Engineer: The target is a peptidoglycan binding-like domain-containing protein from Scytonemataceae: MAIRGTPTPERQTAQGYRIPDYSKNNYKELMNILYGFGYVDPEDPSNDVEKKALIAFQKYMKITADGVYGPKTQEKLAEAMRILHGNLNTVLKTNFSFNEPFYGPKTTDAVKQFQHKYNVGAPAGEANLVTRQKLAEQVRVVVHSNDLSS

The starting nanobody is: QVQLVESGGGLVQPGGSLRLSCAASGFTVSNSIMTWVRQAPGKGPEWIATIFPAGNTQYDDSTKGRFTISRDNAKNTLYLQMTSLKPEDTALYYCAKYRFFYPDYSGSDFYYRGPGTQVTVSS

The predicted pose of the binder on its target:
């Protein structure tokens, strides 16, 4: 089944960061994020694999997990991307903008660099749970070093 | 208790300069993603700049080259140096703190900001 949803005009966080309308272009950017985070099972032959991936994302972000795109899912997609990009910026000193919360080629390349540098056994360029957990661990190393440098 | 207190705002003429300060308590500025935001009356919030724990920075295009975000870790204070000020820069300016330590934790929903400091650019 194709992803379905309601209109989600572009919005901003309280800090003025962009929350894009991920429904544009037949949900292309939404699907890039779901693939990028490893929510799409490549071995699932069903017609509803994309809806299942959205449900899994919604469950993980602790929102209503109905497989339907709406304003809360829009907000959480942008939040998930800002978290990933902020952690990559912290550990690899990349320059991802919080106003571009999309899983694009630069994101894929940074995740590959991280996985290589820290010997993470995961599909190359996929910020799956194992990769994200290792990334969060390395963020804590950077933060701890800052505490010691006073 | 996490607290952020902005200061350094005021009335300046076009072309002038100001340095805004954000004094932080209850957390270490260098361990957080720190952000400057402004909001003009009747408008939505506008992101200005962000500094990451590793020291790297980002700027919105509209203020890039005129505004500089920095921090003093010994004073636990965030700064925004503003130059070449324009009437369009008139706004209430806030600093804000985010958490980004665990990607599957919604801790990024927990942010803190101060009451803000008013900047008015007028001749």
């Amino acid at each position: 089944m194709a992803i379905r949803g309601t209109p989600t005009p572009e919005r901003q966080t309280a800090q003025g960061y962009r929350i894009p309308d991920y429904s544009k272009n037949n949900y292309k950017e939404l699907m890039n994020i779901l693939y990028g985070f490893g929510y799409v099972d490549p071995e699932d032959p069903s017609n509803d694999v994309e809806k299942k991936a959205l449900i899994a994302f919604q469950k993980y972000m602790k929102i209503t997990a109905d497989g339907v795109y709406g304003p809360k899912t829009q907000e959480k997609l942008a939040e998930a991307m800002r978290i990933l990009h902020g952690n990559l910026n912290t550990v690899l000193k990349t320059n991802f903008s919080f106003n571009e919360p999309f899983y694009g080629p630069k994101t894929t390349d940074a995740v590959k660099q991280f996985q290589h540098k820290y010997n993470v056994g995961a599909p190359a360029g996929e910020a799956n749970l194992v990769t994200r957990q290792k990334l969060a661990e390395q963020v804590r190393v950077v933060v701890h070093s800052n505490d010691l440098s006073s | 208790q996490v607290q952020l207190v902005e200061s350094g705002g005021g009335l300046v003429q076009p072309g002038g300069s100001l340095r805004l300060s954000c004094a932080a308590s209850g957390f270490t500025v260098s361990n957080s993603i720190m952000t400057w935001v402004r909001q003009a009356p009747g408008k939505g919030p506008e992101w200005i700049a962000t500094i990451f724990p590793a020291g790297n920075t980002q700027y919105d295009d509209s203020t890039k080259g005129r505004f500089t975000i920095s921090r003093d870790n010994a004073k636990n204070t965030l700064y925004l140096q503003m130059t070449s000020l324009k009437p369009e820069d008139t706004a209430l300016y806030y600093c804000a703190k985010y958490r980004f330590f665990y990607p599957d934790y919604s801790g990024s929903d927990f942010y803190y900001r101060g009451p803000g400091t008013q900047v008015t650019v007028s001749s």

All structures and binding effects here are computed predictions, not measurements.

What does the binder mutation Asn56→Ser do?

Analyst: It is predicted to be deleterious. In CDR2, Asn56 hydrogen-bonds to the target's backbone at Asn89 and Thr94 and rests against its Lys93. Serine may be too short to bridge them, though this candidate cannot be placed reliably.

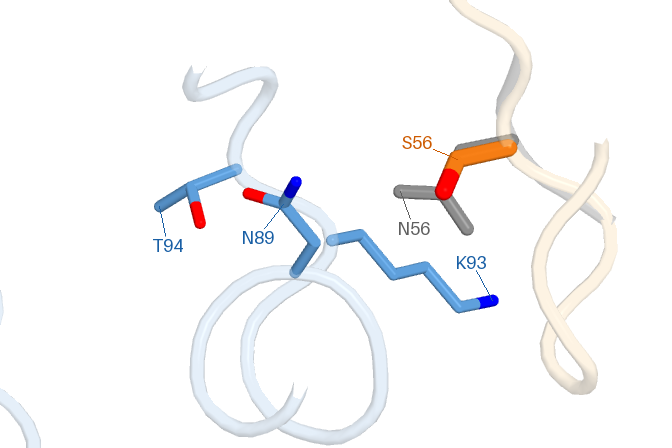
Asn56→Ser, with the old side chain gray, the new one orange, and target Asn89, Lys93 and Thr94 blue. Here and below, any dashes link polar atoms that lie close in one sampled model; the description keeps to bonds found in a majority of the models.

Engineer: What about Asn31→Ser/Ala54→Gly/Gln58→Ser?

Analyst: That is predicted to diminish binding greatly. Originally, CDR1's Asn31 touches target Val143 and hydrogen-bonds to Asp147. In CDR2, Ala54 meets target Lys93, and Gln58 bonds to the backbone of target Phe96. Smaller residues may forfeit these contacts, but the pose is uncertain and no mutation can be singled out.

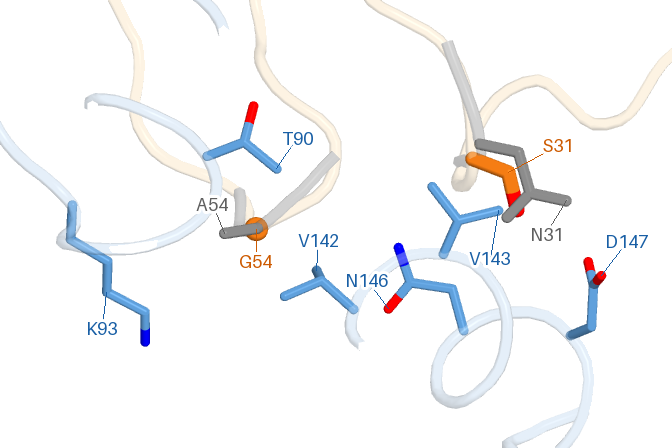
Asn31→Ser/Ala54→Gly overlaid on the earlier pose, with target Lys93, Val143 and Asp147.

Engineer: And Ala96→Arg, at the base of CDR3?

Analyst: It is predicted to be strongly deleterious. Alanine just grazes target Gln15, and arginine yields no dependable pose. Perhaps a long, charged side chain lacks room there.

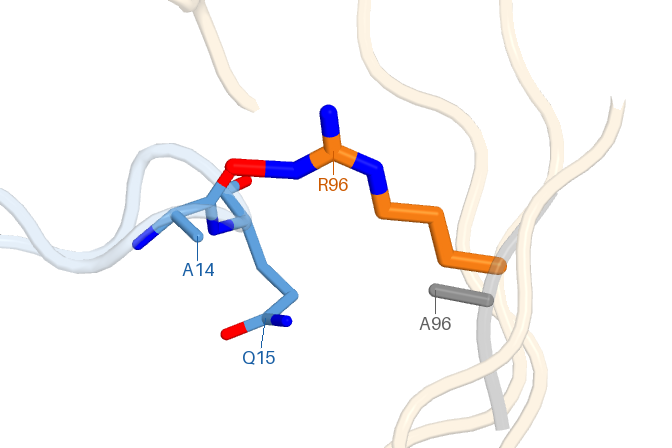
Ala96→Arg beside target Ala14 and Gln15.

Engineer: How does Pro103→Asp fare?

Analyst: It is predicted to boost binding and becomes the reference. This CDR3 proline lies against target Arg132 and Ala136, whereas aspartate makes a backbone hydrogen bond with target Tyr60. Binder Pro45, Tyr94 and Tyr105 also gain contacts with target Gln12, Ala14 and Ala80, respectively. Removing proline's constraint may let the loop settle differently.

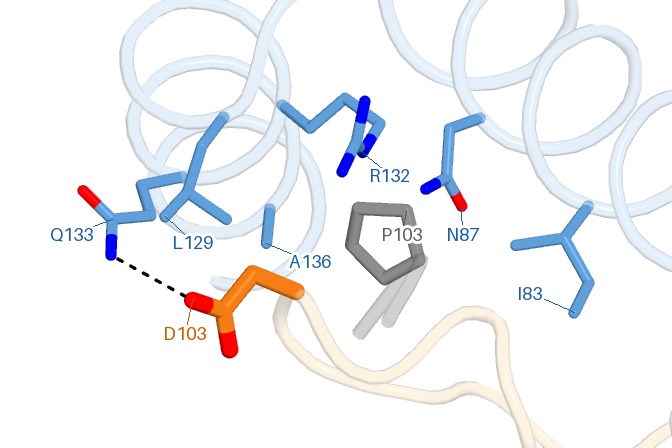
Pro103→Asp among target Ile83, Leu129, Arg132 and Ala136.

Engineer: What happens with Gln58→Ala?

Analyst: The mutation is predicted to be beneficial and is kept. Glutamine hydrogen-bonds to the target's backbone at Asn95 and Phe96, while alanine only brushes that loop. Elsewhere, binder Trp47 gains a backbone hydrogen bond with target Gly16, and binder Thr35 loses its bond to target Tyr17. The smaller residue may allow a reseating worth more than the lost bonds.

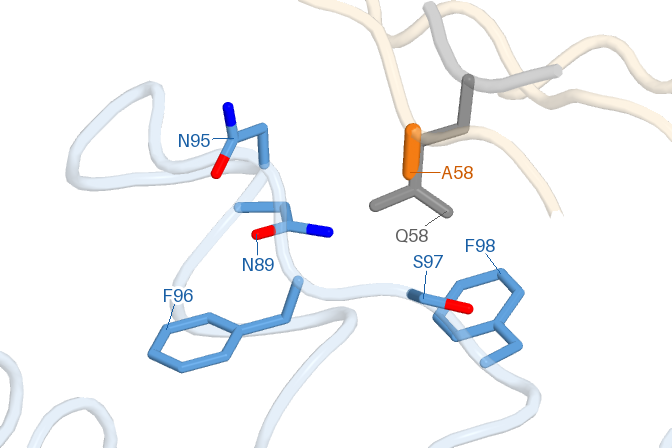
Gln58→Ala facing target Asn89, Asn95, Phe96 and Ser97.

Engineer: What about Ser32→Phe in CDR1?

Analyst: It is predicted to diminish binding. Serine hardly reaches target Asp147, while phenylalanine presses against it, and binder Lys97 loses its salt bridge to that aspartate. A nonpolar ring is probably a poor replacement for a charged partner.

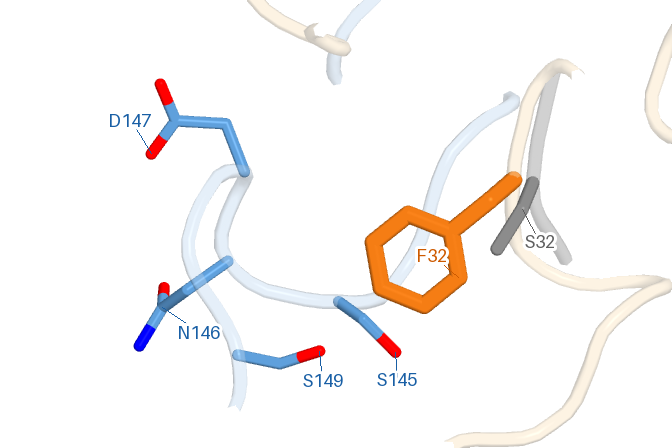
Ser32→Phe near target Asn146 and Asp147.

Engineer: And Asp104→Asn in CDR3?

Analyst: This one is predicted to be neutral, and the reference keeps aspartate. A faint contact with target Lys62 gives way to one with target Tyr60, suggesting the charge contributes little in this design.

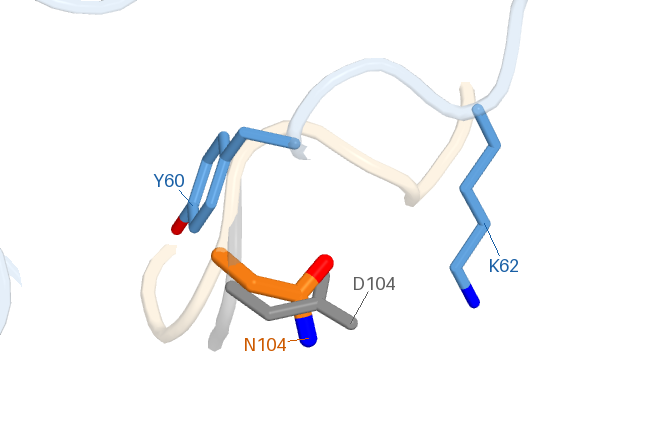
Asp104→Asn with target Tyr60 and Lys62.

Engineer: What does Thr57→Ser/Tyr98→Trp/Phe110→Asp do?

Analyst: The combination is predicted to be beneficial and becomes the reference. Binder position 57 goes from skimming target Asn95 to making a backbone hydrogen bond with it. In CDR3, Tyr98 leans on target Tyr17, whereas tryptophan hydrogen-bonds to it and reaches target Phe98. Phe110 has no lasting partner, but Asp110 hydrogen-bonds to target Gln15. The larger ring and new polar contacts may outweigh the loss of binder Lys97's salt bridge, though no mutation can take sole credit.

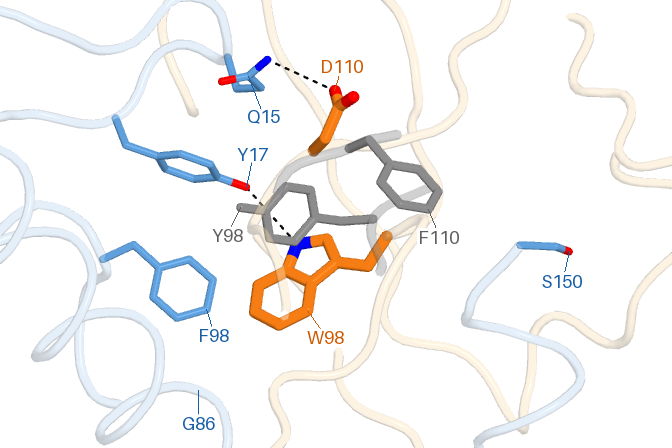
Tyr98→Trp/Phe110→Asp with target Gln15, Tyr17 and Phe98.

Engineer: How about Asp104→Ile?

Analyst: It is predicted to be deleterious. In the current reference, Asp104 hydrogen-bonds to target Tyr60, which isoleucine's side chain cannot do. Binder Asp110 and Tyr111 also lose their bonds to target Gln15. Given the earlier tolerance of asparagine, polarity may matter here.

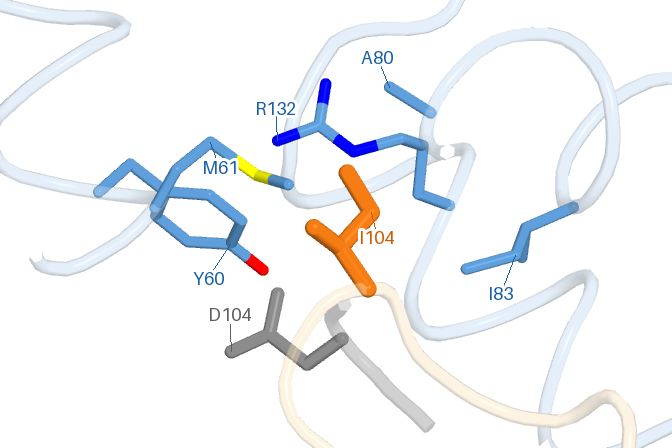
Asp104→Ile near target Tyr60, Met61 and Ile83, with the old binder overlaid on the new pose.

Engineer: What comes of Asn31→Val/Phe52→Leu/Ala58→Ser?

Analyst: Together they are predicted to diminish binding sharply. Asn31 and Ala58 touch the target only lightly, but CDR2's Phe52 nestles against target Gly86, Asn89 and Phe98. Losing that ring is a plausible cause, although the mutations come together and give no trustworthy pose.

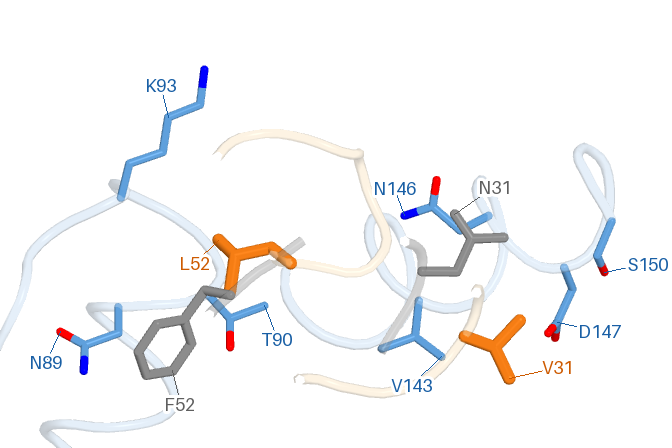
Asn31→Val/Phe52→Leu with target Asn89, Thr90, Val143 and Asp147.

Engineer: And Ala54→Ser?

Analyst: It is predicted to be highly deleterious. Alanine sits against target Lys93, where an added hydroxyl may lack space or a partner. With the candidate's placement uncertain, that remains an inference.

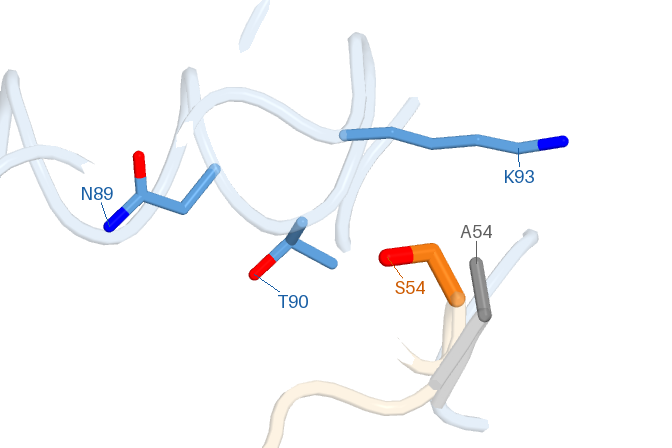
Ala54→Ser overlaid on the earlier pose, beside target Asn89, Thr90 and Lys93.

Engineer: How does Ala58→Ser/Asp104→Asn/Asp109→Ser compare?

Analyst: It is predicted to diminish binding substantially. Ser58 gains a hydrogen bond to the backbone of target Phe96, but Asn104 lacks the bond to target Tyr60. In CDR3, Ser109 gives up aspartate's contact with target Tyr17 and salt bridge to target Arg82. Bonds to target Gln15 disappear too. These losses probably dominate, though their shares are unknown.

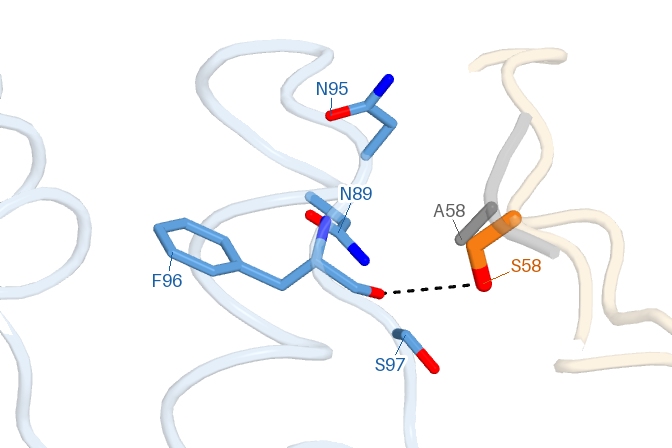
Ala58→Ser facing target Asn89, Asn95, Phe96 and Ser97.

Engineer: What about Arg99→Phe in CDR3?

Analyst: That is predicted to be severely deleterious. Neither residue holds a steady target contact, so direct interactions do not explain it. Binder Trp98 leaves target Phe98, and binder Asp109 leaves target Tyr17 and Arg82, suggesting arginine supports the loop's shape.

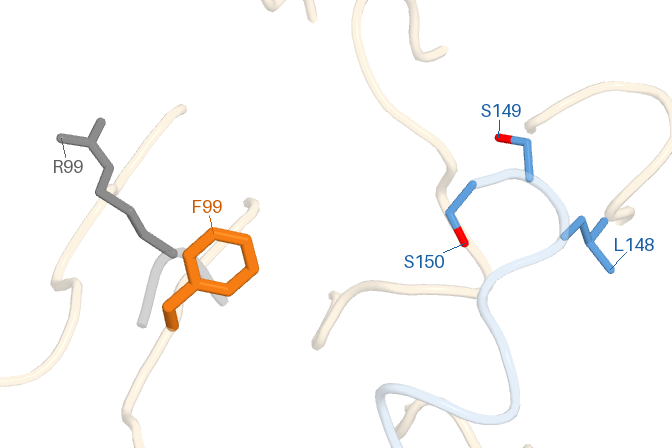
Arg99→Phe with target Leu148, Ser149 and Ser150.

Engineer: What does Ala54→Asp do?

Analyst: It is predicted to diminish binding greatly. Although alanine's neighbor, target Lys93, offers an opposite charge, no reliable pose emerges. As with serine, a larger, polar group may not fit where the methyl does.

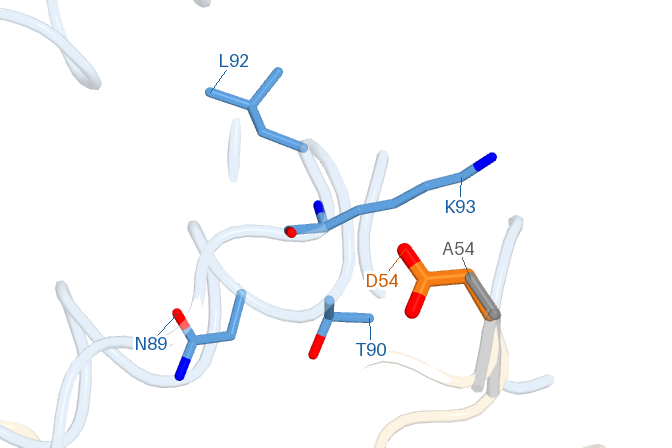
Ala54→Asp overlaid on the earlier pose, near target Asn89, Thr90 and Lys93.

Engineer: And Phe101→Gly?

Analyst: It is predicted to be strongly deleterious. This CDR3 ring covers Val139 and Val143 on a target helix. Glycine keeps neither contact, the pose shifts, and binder Trp47 loses its backbone bond with target Gly16. The ring likely serves as a hydrophobic anchor.

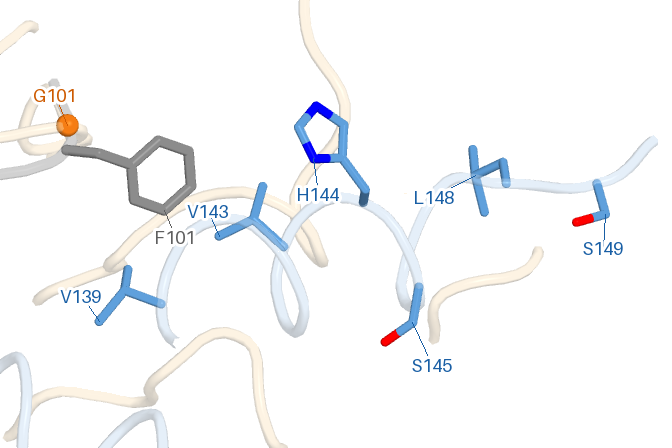
Phe101→Gly opposite target Val139 and Val143.

Engineer: Which design is best overall?

Analyst: The one carrying Thr57→Ser/Gln58→Ala/Tyr98→Trp/Pro103→Asp/Phe110→Asp, which is predicted to bind far better than the start: QVQLVESGGGLVQPGGSLRLSCAASGFTVSNSIMTWVRQAPGKGPEWIATIFPAGNSAYDDSTKGRFTISRDNAKNTLYLQMTSLKPEDTALYYCAKWRFFYDDYSGSDDYYRGPGTQVTVSS

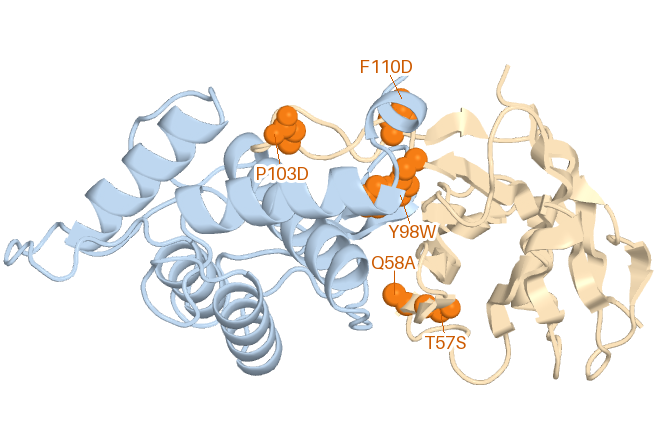
The final complex, with the target pale blue, the binder pale orange and side chains that differ from the start as orange spheres.

Engineer: What does this target want from a binder?

Analyst: The predictions favor aromatic binder residues on its nonpolar surfaces: Trp47, Phe52 and Trp98 around target Phe98, and Phe101 on target Val139 and Val143. Framework Pro45 and Trp47 add backbone hydrogen bonds with target Gln12 and Gly16.

In CDR2, they favor alanine at 54 and 58, with Asn56 reaching the target's backbone. In CDR3, they favor aspartate over proline at 103, and aspartates at 104, 109 and 110 facing target Tyr60, Arg82 and Gln15, respectively.

They argue against serine or aspartate at binder position 54, phenylalanine at 32, arginine at 96, isoleucine at 104, and stripping the ring from 101. They also favor keeping Arg99, which appears to matter without steadily touching the target.